# Fitting an antibody to a bacterial SH3 domain

A tryptophan flanked by acidic residues lies at the heart of this site, on an SH3 domain-containing protein from Alphaproteobacteria. The binder is an antibody Fv. Every structure and binding outcome described here is computed, not measured.

Target: MRYRVIEGWTATYPTAIAVRRGDPVTLDGRRDDWEGHLWVWAQARDGCEGWIPDDCVADGQATRDFDAMELTCGAGAILEGIEQTHGWVLCRASDGRSGWVPSNTLVALSD

Starting Fv: VH: QVQLQESGPGLVKPSQTLSLTCSFSGFSLTHFLVKLGWIRQPSGKGLEWLAHIGATGYTRYNPSLKSRLTISKDTSKNQVSLKITSVTAADTAVYFCARAVSPESAFDSWGQGTLVTVSS VL: DIQMTQSTSSLSASVGDRVTITCRASQSVYSQLNWYQQKPGKAVKLLIYWADKLQSGVPSRFSGSGSGTDYTLTISSLQQEDFATYFCQQSYDFPRTFGQGTKLEIK

Co-folded model of the target and the binder:
């Protein structure tokens, strides 16, 4: 699925947590509601911390691969959508950068 | 610069609907992490959170006021509105609008508030 | 609902004093605890978020601490402009809830 950016996005954090399915994940109890979707603060085994979707962790382990890297992009950009969850779309830009962009900043191109 | 300003009727009779408007500038409610909420304070009393609305239109309400609340937005006017139905004297308060930004989710900018009196 | 309790409703203090205001939650809020200052006729001001993070533009004499259910706001050297009412508020769960407030008065 291809998207056009209708409102630019600037990445929230300079660094991002990344986990692979089965990795140990530690939660400290913090959580936040982002437009009706629950996110939890997590620490990966390498010590990196960040917000992940609540369904990315069960029984102290990652339930799937998740990289929280956001994509900074300007209005009018054309992005390839790879996956979506919790109100975000994982996108790839024409320059090869990848990252999450809020779905409300995008409009689908139905070619 | 972030600014918020409440406007309301001043005086409302019991059983009527209270309507409030928050006009804001210096930020966009279309930003995914931004929420606008309503908080009230009866005279000499504490603060009570009422509701919030976010960029996608997702809403949350204080369950203690059950279905009496409706929050809505008009992004073309940079306004958020709150309605409270079937008001009583217990709804007399100063009403504030305030901005919260995830993930901090603290109310980082507030209006000065507007007094609403419910009087028979 | 998570109840937030500020056990002291009013404090008297002098300029230069160290002041501590306490807040207790009815359950753990995992440091998702904020502090606000309210003065008559002025917009409410955020001081501290996430228990101990100082909001931009807030003087460094303000600090927060605590974890679990017990949190404190400290003013290390009270200034004339700090006489106000202070509220804690939790952002862990809905509804968002506030403490009853602590009014800080000039002695």
């Amino acid at each position: 699925m291809r998207y056009r950016v209708i409102e630019g996005w600037t990445a929230t954090y300079p660094t991002a947590i990344a986990v692979r399915r089965g990795d140990p994940v530690t939660l400290d109890g913090r959580r936040d509601d982002w437009e009706g979707h629950l996110w939890v603060w997590a620490q990966a085994r390498d010590g990196c911390e960040g917000w992940i979707p609540d369904d990315c962790v069960a029984d102290g382990q990652a339930t799937r691969d998740f990289d929280a890297m956001e994509l900074t992009c300007g209005a009018g950009a054309i992005l390839e959508g790879i996956e979506q969850t919790h109100g975000w779309v994982l996108c790839r830009a024409s320059d090869g950068r990848s990252g999450w962009v809020p779905s409300n900043t995008l409009v689908a191109l139905s070619d | 610069q972030v600014q918020l300003q409440e406007s309301g009727p001043g005086l409302v009779k019991p059983s009527q609907t209270l309507s409030l408007t928050c006009s804001f500038s210096g930020f966009s409610l279309t930003h995914f992490l931004v929420k606008l909420g309503w908080i009230r304070q009866p005279s000499g009393k504490g603060l009570e959170w009422l509701a919030h609305i976010g960029a996608t239109g997702y809403t949350r309400y204080n369950p203690s006021l059950k279905s009496r609340l409706t929050i809505s937005k008009d992004t073309s006017k940079n306004q958020v509105s709150l309605k409270i139905t079937s008001v009583t004297a217990a709804d007399t308060a100063v009403y504030f609008c305030a901005r919260a930004v995830s993930p901090e989710s603290a109310f980082d900018s507030w209006g000065q508030g507007t007094l609403v009196t419910v009087s028979s | 609902d998570i109840q937030m309790t500020q056990s002291t409703s009013s404090l008297s203090a002098s300029v230069g004093d160290r002041v501590t205001i306490t807040c207790r939650a009815s359950q753990s809020v995992y440091s998702q605890l904020n502090w606000y200052q309210q003065k008559p006729g002025k917009a409410v001001k955020l001081l501290i978020y996430w228990a101990d993070k100082l909001q931009s533009g807030v003087p460094s004499r303000f600090s927060g601490s605590g974890s679990g259910t017990d949190y404190t706001l400290t003013i290390s050297s009270l200034q004339q402009e700090d006489f106000a009412t202070y509220f804690c508020q939790q952002s862990y769960d809905f509804p968002r809830t506030f403490g009853q407030g602590t009014k800080l008065e000039i002695k």

Binder residues carry H: (heavy chain) or L: (light chain), and target residues have no prefix. Numbering is sequential along each chain, which makes that tryptophan Trp34. Each round mutates the incumbent, the best design so far, and mutations are carried forward only where stated.

## CDR-H2 and the acidic residues

H:Thr56 hydrogen-bonds to Glu35 and rests against Asn104, while H:Arg60 forms a salt bridge with Asp33. Where does H:T56N with H:R60G belong: stronger binder, weaker binder or no change?

Much weaker, by prediction. No reliable bound structure emerges, and either mutation could be responsible.

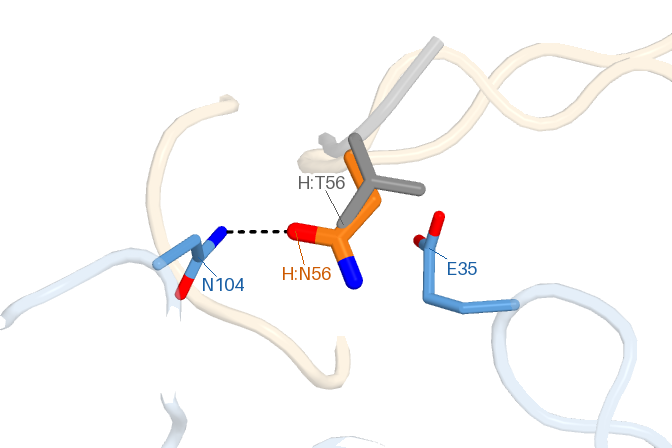
H:T56N beside Glu35 and Asn104, with the old side chain gray, the new one orange and target residues blue. These views use one predicted model apiece and draw its polar contacts as dashes; the discussion ignores those that don't recur across predictions.

H:Gly57 only grazes Glu35. Should H:G57R, paired with H:R60G at the Asp33 salt bridge, bind worse than the incumbent?

Yes, it is predicted to be far worse, again without a trustworthy structure. Both pairs remove the salt bridge, which makes that loss a suspect, though neither isolates it.

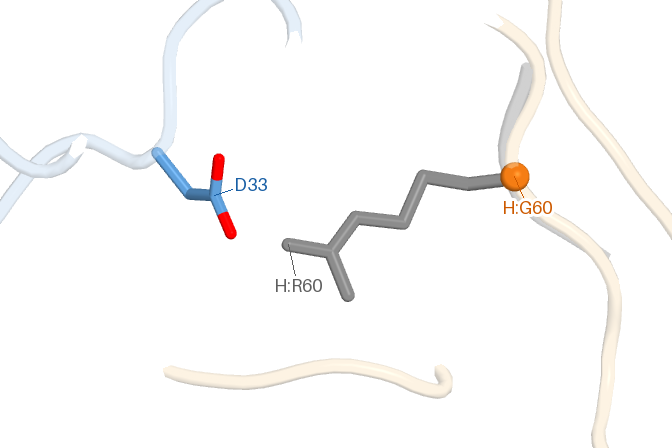
H:R60G beside Asp33.

## The light chain and the arginines

L:Tyr92, in CDR-L3, lies against Arg31. Does L:Y92H undermine what the incumbent does well?

No, predicted binding keeps pace, and the incumbent stays. Histidine retains the contact and adds a backbone hydrogen bond to Arg31, while heavy-chain contacts shift around Trp34.

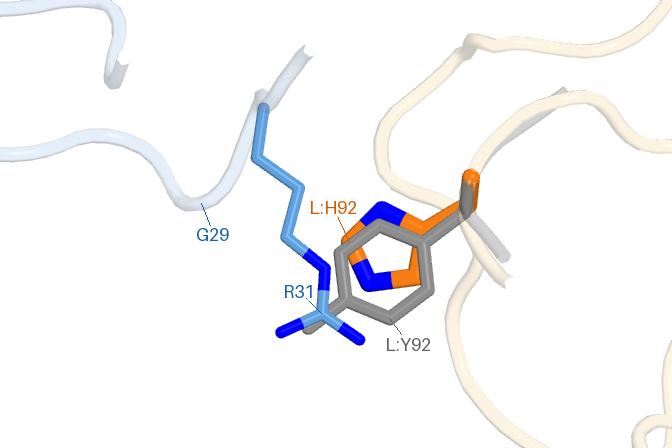
L:Y92H with Gly29 and Arg31.

In CDR-L1, L:Tyr30 covers Gly29 and Arg30. Is L:Y30N stronger, weaker or unchanged?

Weaker, in the prediction. Asparagine reaches Gly29 but loses Arg30, suggesting that a broad ring supports the long arginine side chain better.

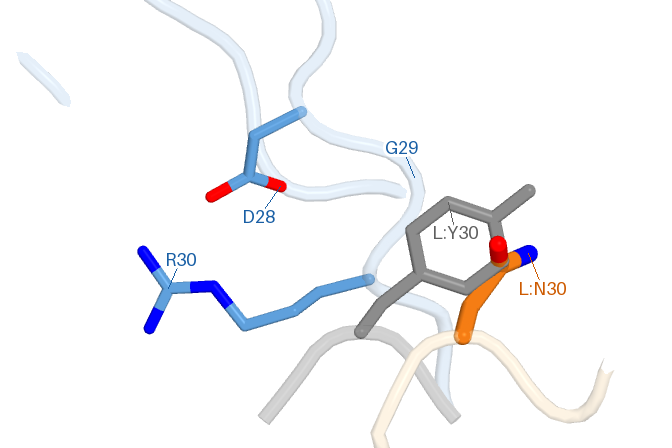
L:Y30N with Asp28, Gly29 and Arg30.

## The heavy-chain loops around Trp34

H:Phe32, in CDR-H1, nestles among Trp9, Glu35, Gly87, Trp88, Pro102 and Asn104. Should we expect H:F32E to bind worse?

Yes, computed binding is worse. Glutamate touches Pro102 and Asn104 and gains packing and a backbone hydrogen bond with Trp34, but loses the rest, including Trp9 and Trp88. A charge probably suits this largely nonpolar patch poorly.

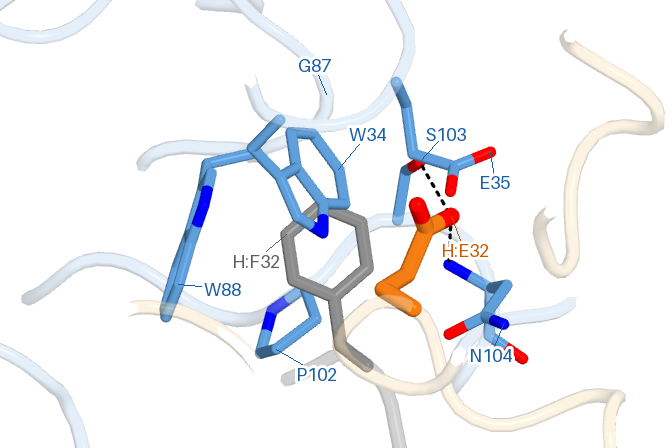
H:F32E among Trp34, Trp88, Pro102 and Asn104.

H:Thr30 hydrogen-bonds to Glu7 and Asn104, and H:Pro103 in CDR-H3 sits against Trp34 and Trp51. Do H:T30S and H:P103R undermine the incumbent?

Yes, they weaken predicted binding. Serine keeps only Glu7, arginine keeps only Trp51, and H:Ser102 loses its hydrogen bond to Asp32. The cost could come from either loop.

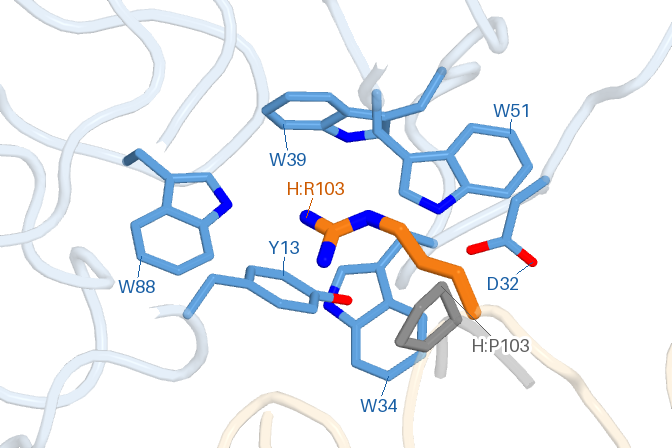
H:P103R near Asp32, Trp34 and Trp51.

H:F32L replaces the ring beside Trp9 and Trp88, and H:T56R replaces the threonine bonded to Glu35. Is the pair stronger, weaker or no different?

Far weaker, as modelled. The Fv cannot be placed with confidence, so there are no contacts to explain why.

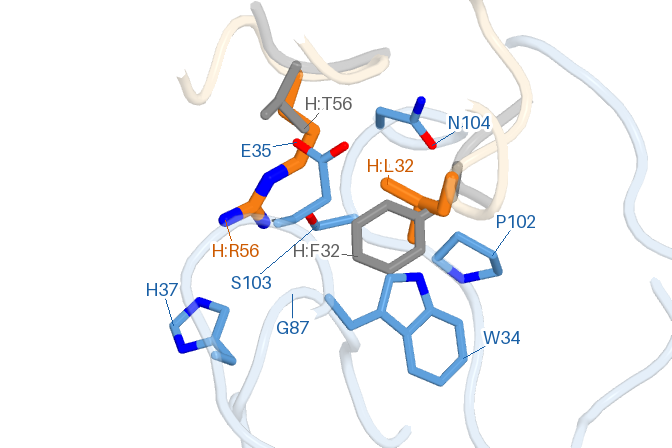
H:F32L and H:T56R near Trp34, Glu35, Pro102 and Asn104.

H:T56H alone puts an imidazole where threonine meets Glu35 and Asn104. Should it bind worse than the incumbent?

Yes, far worse in the prediction, with no dependable structure. This position is sensitive in its own right, perhaps because compact threonine holds its hydroxyl just where Glu35 can use it.

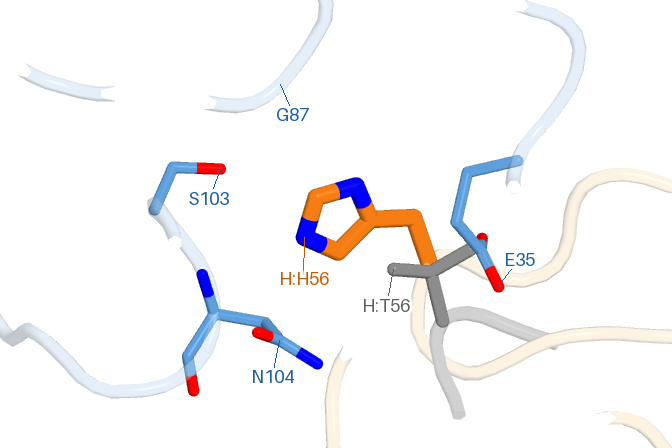
H:T56H near Glu35, Gly87 and Asn104.

H:Lys35, in CDR-H1, makes only glancing contact with Asp33 and Glu35. Does H:K35A undermine the interface?

No, it builds on it: predicted binding improves, and this becomes the incumbent. Alanine meets Trp34, and H:Phe32 gains a backbone hydrogen bond to that residue, although H:Leu33 loses Trp34 and H:Thr56 loses its backbone bond to Glu35. The lysine made no salt bridge, and trimming it may let the tryptophan settle more comfortably.

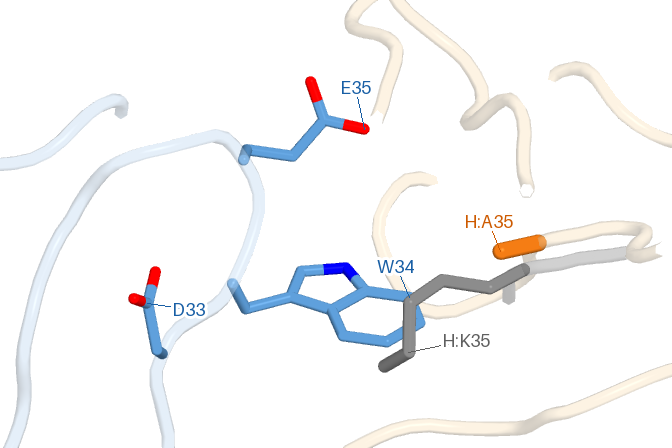
H:K35A with Asp33, Trp34 and Glu35.

## Around Arg31 and Trp51

L:Tyr92 still leans on Arg31. With H:Ala35 in place, does L:Y92H give a stronger binder, a weaker one or no change?

A stronger one, by prediction, and it is carried forward. Histidine leans on Arg31 just as tyrosine does, so the contacts do not explain the gain. A neutral mutation can become useful in a new background.

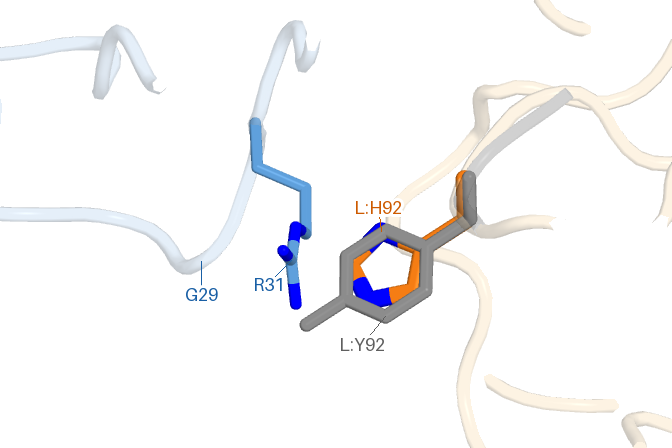
L:Y92H beside Gly29 and Arg31.

L:Gln32, in CDR-L1, touches Arg30 and hydrogen-bonds to the backbone of Arg31. Should L:Q32E bind worse?

Yes, it is predicted to, although the same contacts remain. Nearby arginines do not guarantee that an acid helps; partly burying its charge may cost more than the attraction repays.

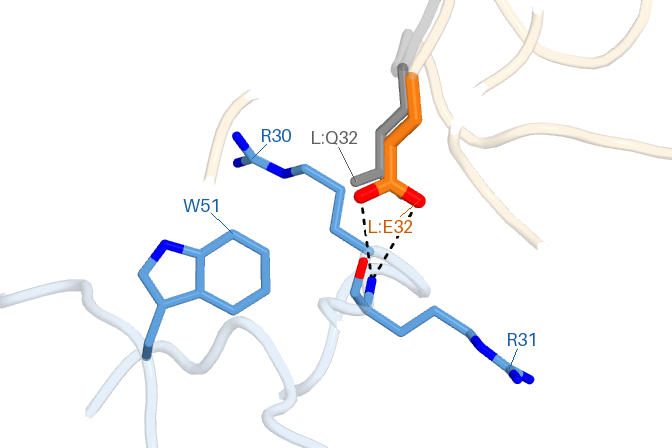
L:Q32E with Arg30, Arg31 and Trp51.

H:Pro103 now contacts Asp32 and Trp51. Does H:P103M undercut the incumbent?

No, modelled binding stays about level, and proline is retained. Methionine keeps Trp51 and trades Asp32 for Tyr13, so another nonpolar side chain seems acceptable here.

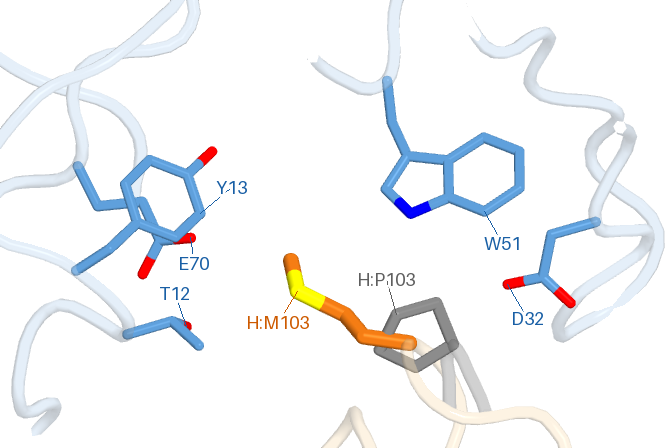
H:P103M near Tyr13, Asp32 and Trp51.

H:Val34, in CDR-H1, hardly reaches the target's Trp34, and L:His92 rests on Arg31. Which bin takes H:V34W with L:H92E: stronger, weaker or unchanged?

Weaker, by a large predicted margin. Glutamate gains a salt bridge to Arg31, while the new tryptophan still scarcely meets the target. Its bulk may strain the antibody loop, but the two effects cannot be separated.

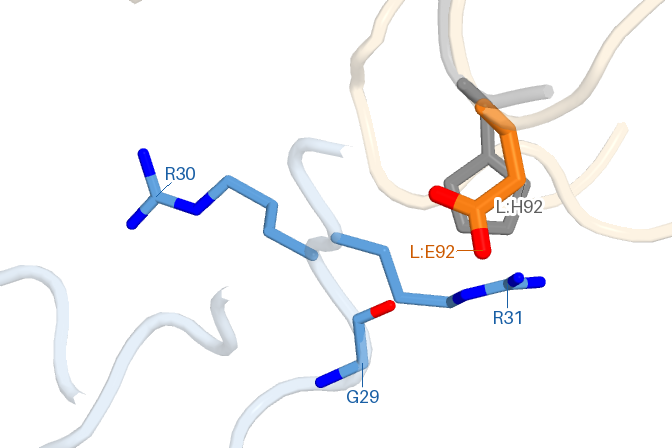
L:H92E with Gly29, Arg30 and Arg31.

## The aromatic patch and its edges

H:Phe32 lies among Trp9, Trp88 and their neighbours, with a backbone bond to Trp34, which H:Ala100 in CDR-H3 only brushes. Should H:F32Y with H:A100I bind worse?

No, it is expected to bind better, and both mutations join the incumbent. Tyrosine preserves phenylalanine's contacts, and both new side chains press against Trp34. Fuller enclosure of that ring is a plausible reason, though neither mutation can take the credit alone.

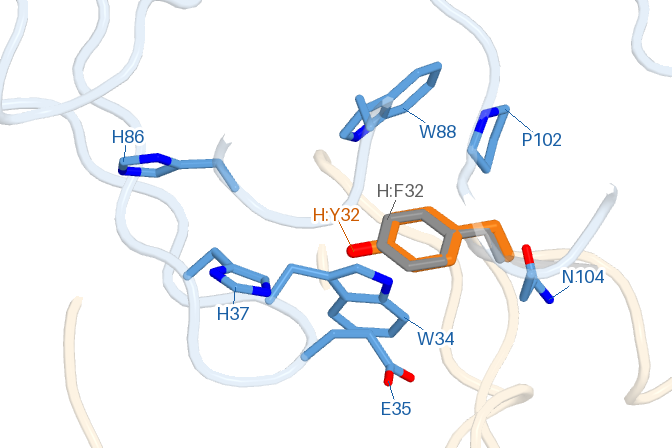
H:F32Y among Trp34, Glu35, Trp88, Pro102 and Asn104.

H:Thr56 still hydrogen-bonds to Glu35 and touches Asn104. Does H:T56Y undermine this arrangement?

Yes, predicted binding falls. Tyrosine adds hydrogen bonds to Gly87 and Ser103, but a backbone bond replaces the side-chain bond to Glu35, and H:Tyr32 loses Asn104 while bonding to Trp88. The added contacts apparently do not make up for threonine's fit.

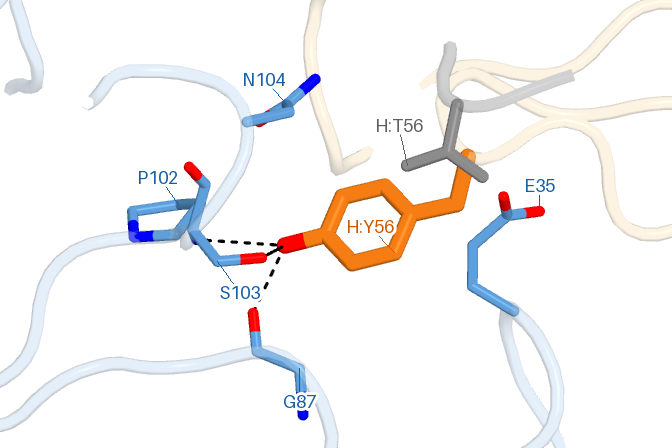
H:T56Y with Glu35, Gly87, Ser103 and Asn104.

H:T56H replaces that same Glu35 partner, now in the updated incumbent. Stronger, weaker or no change?

Much weaker, as computed. Histidine bonds to the backbone of Asn104 and, like tyrosine, holds Glu35 only through a backbone bond. Size alone seems an incomplete explanation, since the larger tyrosine does less harm.

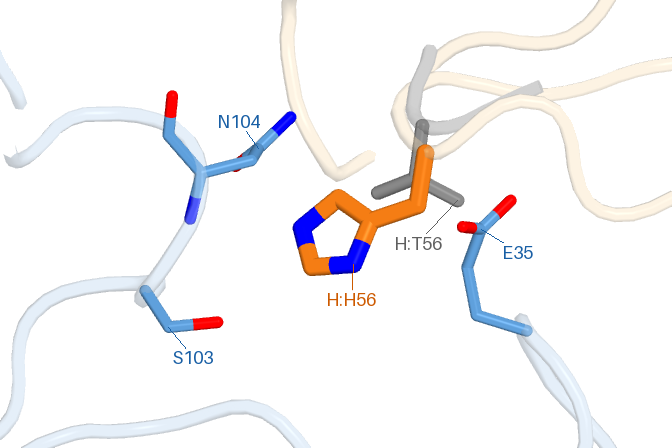
H:T56H with Glu35, Ser103 and Asn104.

H:His31, in CDR-H1, rests against Trp9, and L:Tyr30 against Gly29 and Arg30. Do H:H31P and L:Y30F undermine the incumbent?

Yes, the pair is predicted to bind worse. Phenylalanine keeps tyrosine's contacts and adds Asp28, but proline only skims Glu7 and Asn104, and both it and H:Tyr32 leave Trp9. That points toward the proline without proving it.

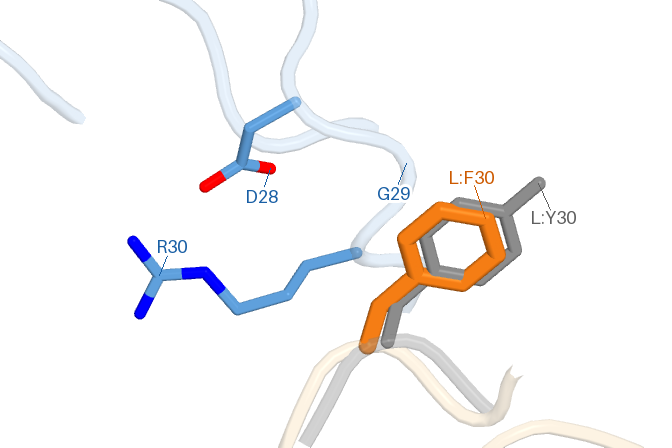
L:Y30F with Asp28, Gly29 and Arg30.

## The whole interface

The best design carries H:F32Y, H:K35A, H:A100I and L:Y92H. It is predicted to bind far better than the start, and its modelled interface is confident.

Final Fv: VH: QVQLQESGPGLVKPSQTLSLTCSFSGFSLTHYLVALGWIRQPSGKGLEWLAHIGATGYTRYNPSLKSRLTISKDTSKNQVSLKITSVTAADTAVYFCARIVSPESAFDSWGQGTLVTVSS VL: DIQMTQSTSSLSASVGDRVTITCRASQSVYSQLNWYQQKPGKAVKLLIYWADKLQSGVPSRFSGSGSGTDYTLTISSLQQEDFATYFCQQSHDFPRTFGQGTKLEIK

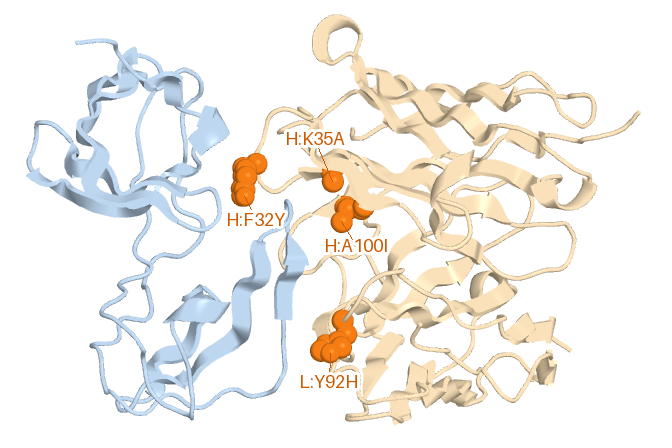
The final complex, with the target pale blue, the binder pale orange and side chains that differ from the start as orange spheres.

The predictions favor a nonpolar surround for Trp34: a small residue at H:35 and, tested only together, tyrosine at H:32 with isoleucine at H:100. The ring at H:32 also reaches Trp9, Trp88 and Pro102, while proline or methionine at H:103 covers Trp51. At the acidic residues, they favor H:Thr56 for Glu35 and probably H:Arg60 for Asp33. Along Arg30 and Arg31, they favor an aromatic ring at L:30, neutral glutamine at L:32 and, once H:Ala35 is present, histidine at L:92.

They argue against glutamate at H:32 or L:32, against larger replacements for H:Thr56 and, less certainly, against proline at H:31, tryptophan at H:34 or arginine at H:103. An added hydrogen bond or salt bridge is no assurance of better predicted binding to this target.